# Side-chain replacements in a minibinder against an anti-sigma factor antagonist

The target was an anti-sigma factor antagonist from Alteromonadaceae.

Target sequence: MKISTQALPQNELLISIEGEFDALGCQSTKNEWDAISTQDNQLDIVLDLSATTFLDSSGVGAIVFLFKRIRAKRGSMKICGANGQPLELLDLLRVHRAIPITSSLHH

Starting binder sequence: MPSKKEIYEELLEELKEAMKKLEKGEVDINTVFKIFKRIGKDNEHMQDLVKDIEEIDDKDEKGEFIKLAENIGIHMLKQKIKEEEEKQ

In silico complex, binder last:
Amino acid sequence: MKISTQALPQNELLISIEGEFDALGCQSTKNEWDAISTQDNQLDIVLDLSATTFLDSSGVGAIVFLFKRIRAKRGSMKICGANGQPLELLDLLRVHRAIPITSSLHH
Amino acid sequence: MPSKKEIYEELLEELKEAMKKLEKGEVDINTVFKIFKRIGKDNEHMQDLVKDIEEIDDKDEKGEFIKLAENIGIHMLKQKIKEEEEKQ
């Protein structure tokens, strides 16, 4: 699992997840994820799952953890680009009821 | 002694019943949190989610995240049951 970040206009942060967003991926990137979750510089988060090949309940837990930290700072977060198995799991768990999910970066 | 599969199945039914009772006001929310903690005993993100939900002040927001935790917990238990069925 590889995490990439890119600052976008208007203090938006694009976070891209490549590979398997699972228990092992979460454990191997824990320090980086925690740093993103505690930063105060960009409070409008776009989580891009377009390169995410697998998602499990640990990955969903990490996503919700980030969302709550951002919401506590009066920021916003949305998920974009999810497809295949990751999208199916997000739909099964009805994550869209708590966190906005879009097919692309727009809207 | 119950099998691992039977333990997971009992916990799944316990969660479903507790959630129904919570919606009817028949149990307090701590009953459900205890079940979530048992489901997520070895899952750090589930433990963090439950802890964060306990700290939410807004009733509607807390309710949304409790429902999300239920969905995650059900999925985790169903996966564990499937894994035990594959160990013939």

All structures and outcomes here were computed rather than measured, and real binding may differ.

## L68I

Replacing L68 with isoleucine, in binder helix 4, was predicted to be harmless but brought no gain. The binder had no reliable placement on the target with either isomer, so there were no dependable contacts to compare. The starting sequence remained the working design.

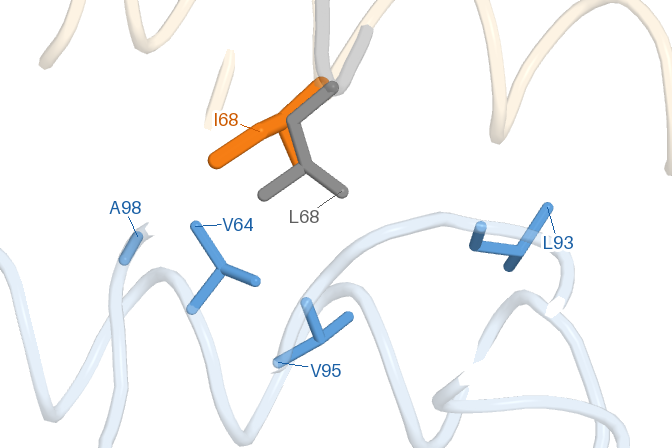
Binder replacement L68I, with the old side chain in gray, the new one in orange and target V64, L93, V95 and A98 in blue. Throughout, dashed lines are the polar contacts of just the one model drawn; a bond that most other predictions lack is treated as absent in the text.

## D52K

The charge reversal D52K, in binder helix 3, was predicted to be harmful. Neither the aspartate nor the lysine design adopted a well-defined position, so the penalty could not be traced to a particular contact. D52 was retained.

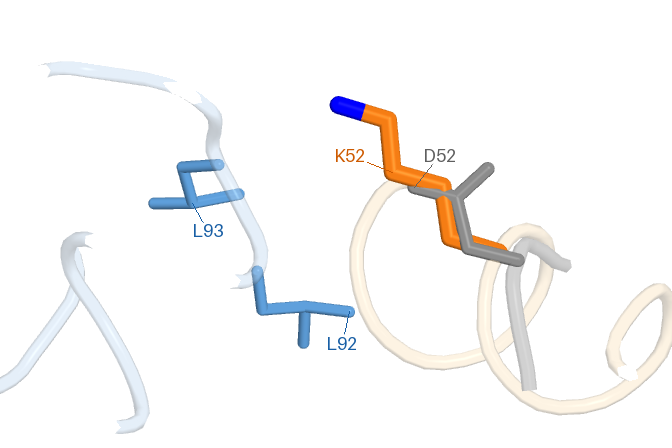
Binder D52K near target L92 and L93, with the old binder superimposed on the new pose.

## M76S

With M76S in binder helix 4, the modelled complex was about as favorable as before. Exchanging a long hydrophobic side chain for a small polar one left the binder's placement unresolved, and the working design kept methionine.

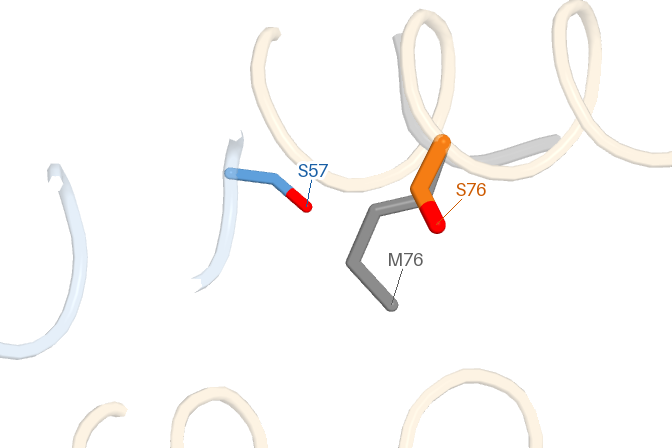
Binder M76S beside target S57.

## I53Q

I53Q, in binder helix 3, was predicted to stabilize the complex. The binder now took up a defined position, in which Q53 just grazed target K68.

Glutamine can lie alongside a lysine while leaving its amide in water, which may have suited this location better than a wholly hydrophobic isoleucine. So light a contact did not fully explain the gain, however. The I53Q variant became the working design.

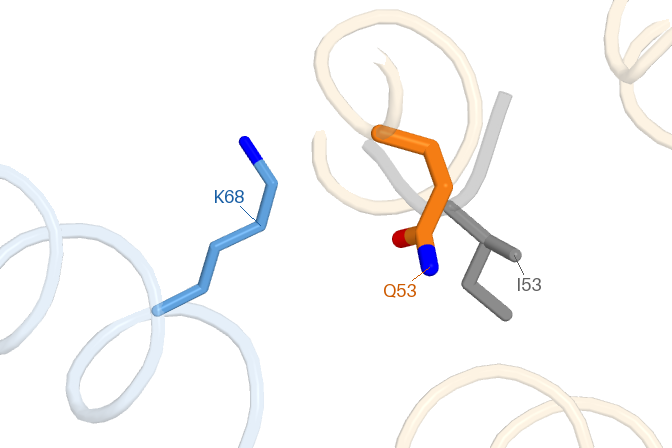
Binder I53Q beside target K68.

## H75N

H75N, in binder helix 4, was predicted to be severely damaging. The histidine had rested against target L89 and L93, and with asparagine the binder could no longer be placed reliably. In this background, the complex may have depended on the flat ring covering those leucines, which a smaller amide would do less well. The replacement was not kept.

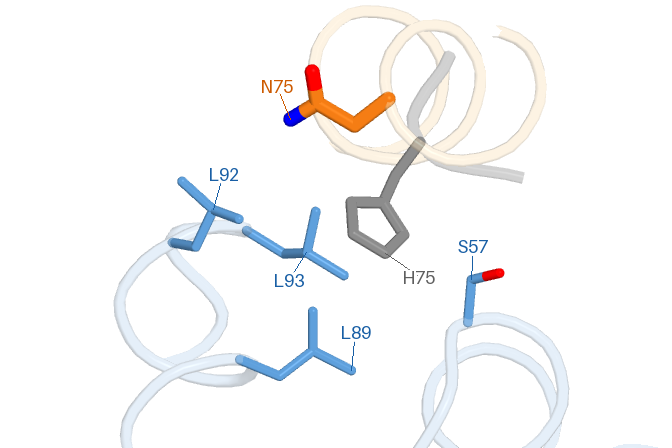
Binder H75N superimposed on the earlier design's pose, with target S57, L89, L92 and L93.

## I56T

The modelled interface deteriorated with I56T, in a binder loop. Isoleucine had leaned on target K68, whereas threonine made no lasting contact. The stem of a lysine is a hydrocarbon surface, and the smaller, more polar threonine probably covered it poorly.

Elsewhere, binder E44 and E61 gained salt bridges to target K30 and K68, respectively. However, hydrogen bonds to target S58 and D34 disappeared, as did packing between binder M46 and target G61. I56 stayed.

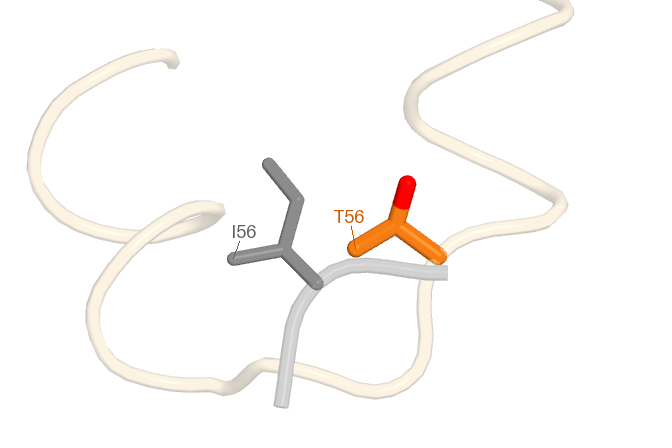
Binder I56T, with the old binder superimposed on the new pose and no target residue near enough to draw.

## L68Q

L68Q, in binder helix 4, was predicted to destabilize the complex greatly. In the working design, leucine lay against target V64 and V95; with glutamine, no dependable arrangement remained.

Valine side chains offer an amide no hydrogen bonds in return for the water it sheds. Isoleucine had been tolerated, though in a poorly defined complex, and both results were consistent with a preference for hydrocarbon here. Leucine was retained.

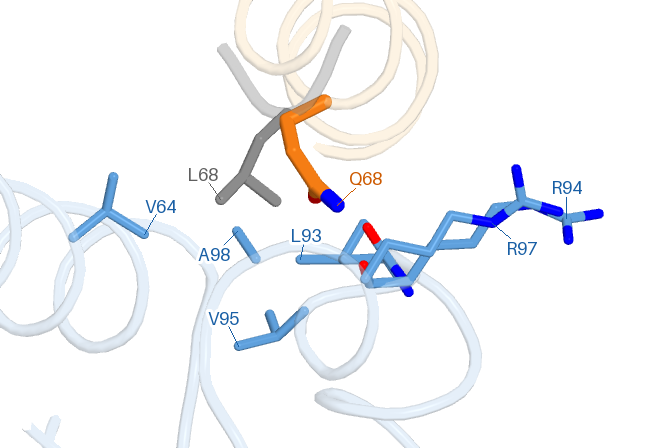
Binder L68Q superimposed on the earlier design's pose, near target V64, L93, V95 and A98.

## F65P

Proline in place of F65, in binder helix 4, was predicted to be very harmful. The phenylalanine had contacted target V64, F67 and K68, while the proline design lost its defined placement. Proline both removes the aromatic surface and lacks the backbone NH needed for helical hydrogen bonding, so either effect could have contributed. F65 was kept.

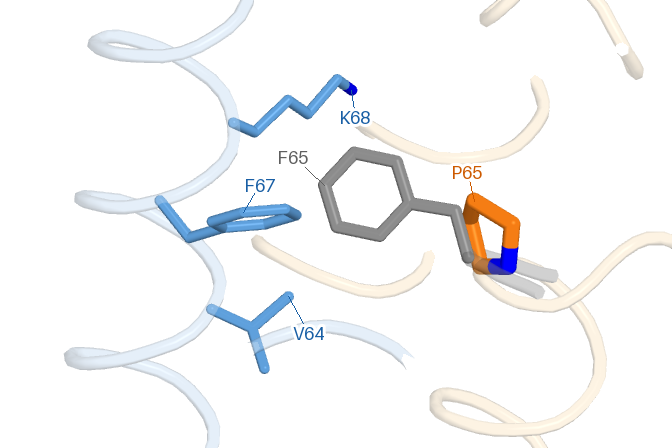
Binder F65P with target V64, F67 and K68.

## E61R

E61R, in binder helix 4, was predicted to be damaging. Glutamate had formed a salt bridge with target R71. Arginine found a hydrogen bond to the backbone of target A98, but also brought a positive charge close to R71.

The binder shifted, making new contacts with target G61, R97 and A98, while its H45 lost hold of target W33 and D34. Turning attraction into repulsion was a plausible cause, and the working design retained E61.

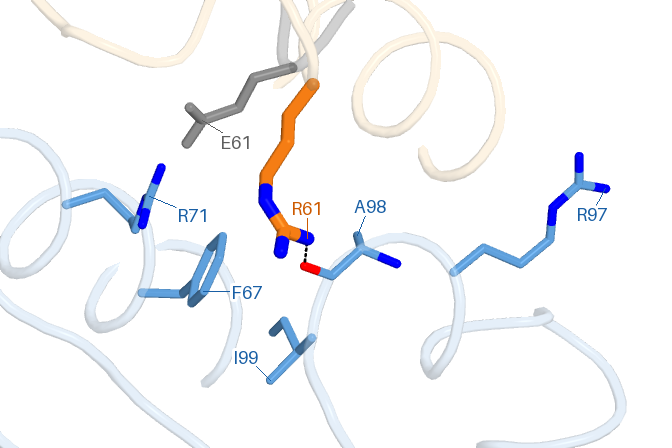
Binder E61R among target F67, R71, R97, A98 and I99.

## E55D

Shortening E55 to aspartate, in binder helix 3, was predicted to be tolerated, without clear benefit. Glutamate had only brushed target K68, and aspartate kept the negative charge but had no persistent partner. That peripheral contact seemed to matter little. The working design was unchanged.

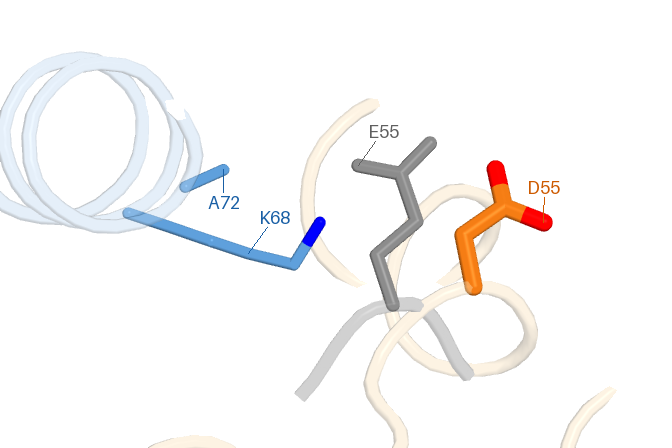
Binder E55D near target K68 and A72.

## F65Y

The modelled interface neither improved nor deteriorated appreciably with F65Y, in binder helix 4. Tyrosine remained against target F67 but gave up phenylalanine's contacts with target V64 and K68.

Other contacts were exchanged: binder E44 gained a salt bridge to target K30, for example, while binder L49 parted from target F65. Compared with proline, tyrosine suggested that an aromatic residue compatible with a helix was sufficient here. It was not carried forward.

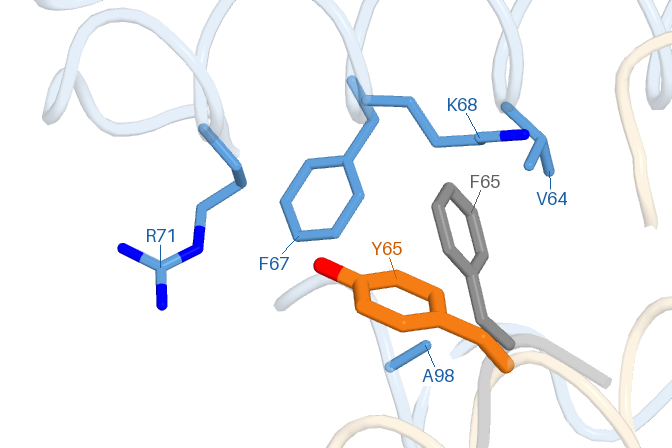
Binder F65Y with target V64, F67, K68, R71 and A98.

## H45V

H45V, in binder helix 3, was predicted to destabilize the complex. Histidine had nestled against target W33, A62 and F65 while hydrogen bonding to target D34. Valine contacted only target G61, and the binder moved, losing the packing of its M46 and D48 as well.

Histidine probably suited this site because it combines a ring for aromatic neighbors with nitrogens for a carboxylate. Valine offers neither, and H45 stayed.

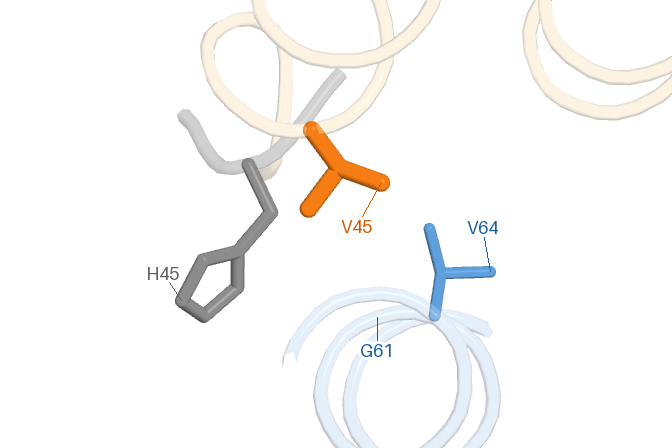
Binder H45V near target G61 and V64, with the old binder superimposed on the new pose.

## Q79E

Q79E, in binder helix 4, was predicted to be advantageous. Glutamine had made no consistent contact, whereas glutamate settled against target S57 and hydrogen bonded to both its side chain and its backbone. A carboxylate is a strong acceptor for hydroxyl and NH groups, which apparently outweighed the nearby negative charge of target D56.

Among other changes, binder E44 paired with target K30 and binder D48 gained a backbone hydrogen bond with target K68, while some contacts to target S58, G61 and F65 lapsed. Q79E joined I53Q in the working design.

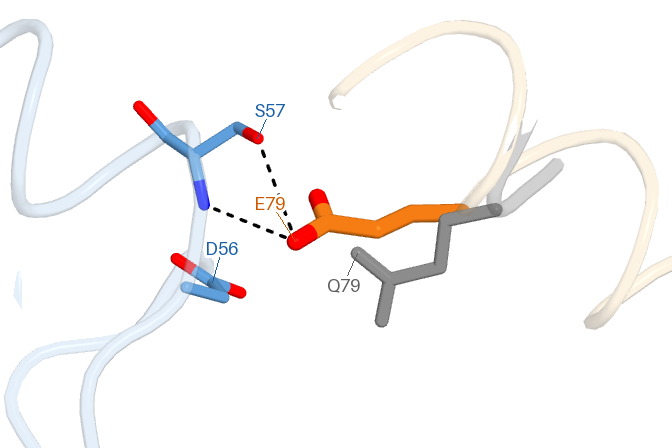
Binder Q79E beside target D56 and S57.

## M46N

The modelled interface deteriorated sharply with M46N, in binder helix 3. Methionine had only skimmed target S57 and G61, and asparagine held no steady contact. Despite some new packing elsewhere, binder H45 lost its hydrogen bond to target D34, and binder D48 its salt bridge to target K68.

Methionine's slight contacts hardly explained so large a penalty; it may also have helped to position its helix. M46 was retained.

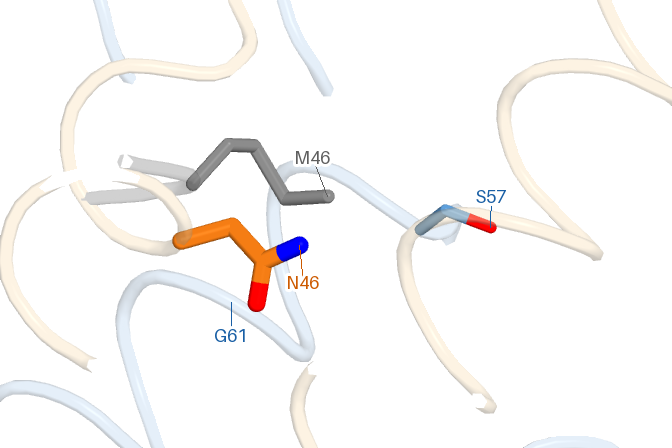
Binder M46N near target S57 and G61.

## H75N in the presence of Q79E

Introduced into the design that now carried E79, H75N was predicted to be helpful. Asparagine gave up histidine's contact with target L89, stayed against target L93 and formed a hydrogen bond to target S57. In binder helix 3, M46 and L49 regained packing on target G61 and F65, although D48 lost its bonds to target K68.

Only Q79E distinguished this background from the one in which H75N had been so damaging. By securing helix 4 at target S57, E79 may have made the ring dispensable and positioned the amide to bond there too. H75N was carried forward.

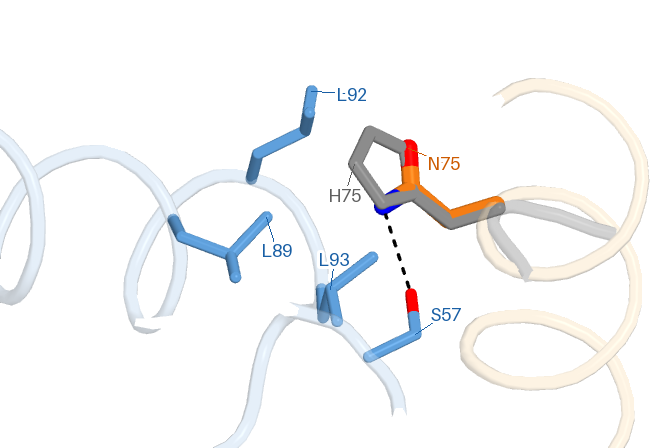
Binder H75N with target S57, L89, L92 and L93.

## N71F

N71F, in binder helix 4, was predicted to be highly damaging. Asparagine had both touched target L93 and hydrogen bonded to its backbone; with phenylalanine, the binder's position became uncertain. Even a hydrophobic patch exposes polar backbone groups, and the ring could not replace that bond and may also have been too bulky. N71 was kept.

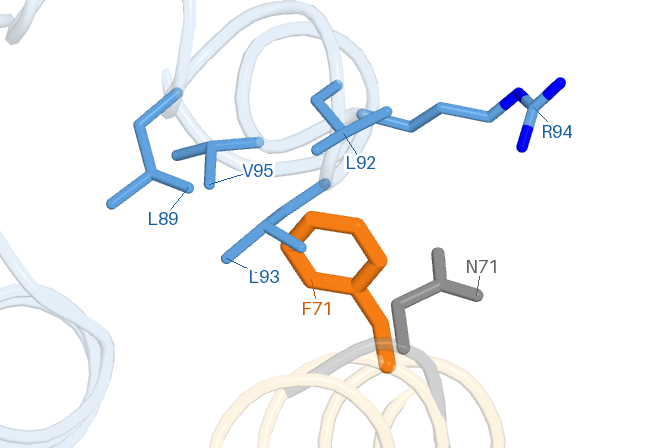
Binder N71F superimposed on the earlier design's pose, with target L89, L92, L93, R94 and V95.

## D48Q

The modelled interface improved with D48Q, in binder helix 3. Both side chains lay against target F65, and the one new contact was a salt bridge elsewhere, between binder E61 and target K68.

A longer, neutral side chain may have been a better neighbor for the aromatic ring than a carboxylate, although the local contacts did not settle the cause. D48Q entered the working design.

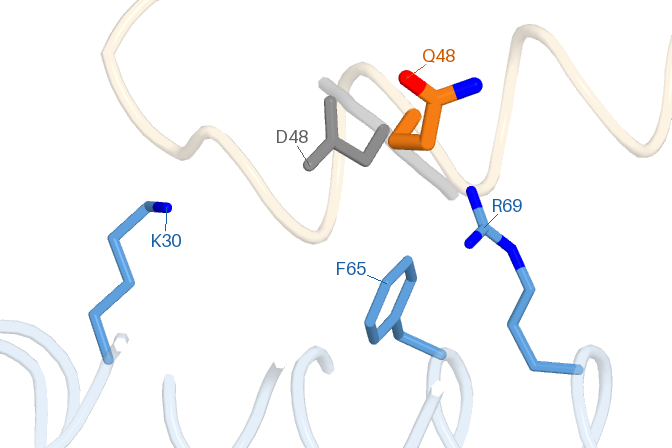
Binder D48Q with target K30, F65 and R69.

## E64M

E64M, in binder helix 4, was predicted to destabilize the complex severely. Glutamate had formed a salt bridge with target R71. Methionine instead lodged among target V64, F67, V95, A98 and I99, with the binder in a different pose. The salt bridge may have helped to set the binder's orientation, and the new hydrophobic packing apparently did not compensate. E64 was retained.

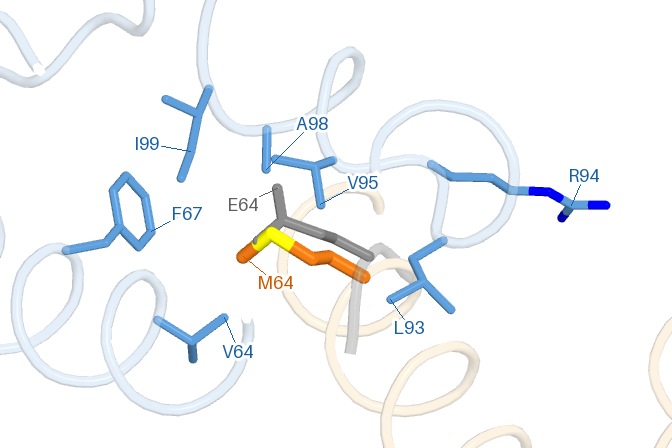
Binder E64M near target V64, F67, V95, A98 and I99, with the old binder superimposed on the new pose.

## I53Q, Q79E, H75N and D48Q together

The best design combined these four replacements. Its predicted complex was far more favorable than that of the starting design and had a well-defined interface.

Final binder sequence: MPSKKEIYEELLEELKEAMKKLEKGEVDINTVFKIFKRIGKDNEHMQQLVKDQEEIDDKDEKGEFIKLAENIGINMLKEKIKEEEEKQ

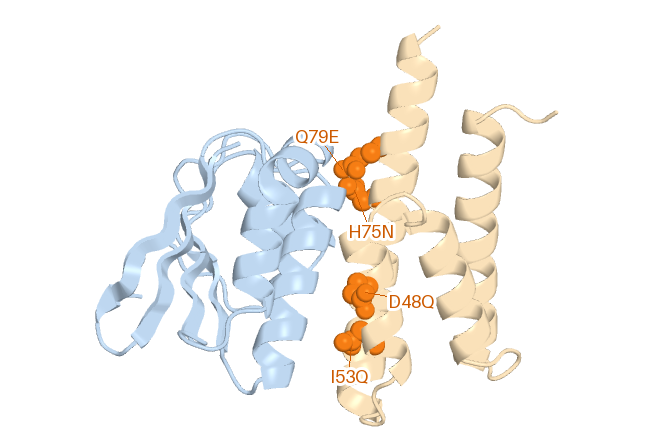
The final complex, with the target in pale blue, the binder in pale orange and the side chains changed by D48Q, I53Q, H75N and Q79E as orange spheres.

## What the target asked of a binder

The predictions favored a hydrophobic center bordered by specific polar contacts, presented mainly by binder helices 3 and 4. In the center, binder L68 met target V64 and V95, alongside the untested binder residues L49 and I72. Binder position 45 favored histidine, which could pack against target W33 and F65 while bonding to target D34. Methionine was preferred at binder position 46, an aromatic residue over proline at 65, and glutamine at 48 and 53, beside target F65 and K68.

Around target S57 and L93, the predictions favored hydrogen-bonding side chains: binder N71, E79 and N75, the last only once E79 was present. Acidic residues suited the target's basic side chains, with binder E44, D52, E61 and E64 pairing in the final model with target K30, R69, K68 and R71, respectively.

The predictions disfavored positive charge at binder positions 52 and 61, and the polar replacements tried at 46, 56 and 68. They also disfavored trading a hydrogen bond or salt bridge for a hydrophobic side chain at binder positions 45, 64 and 71, even when new packing resulted.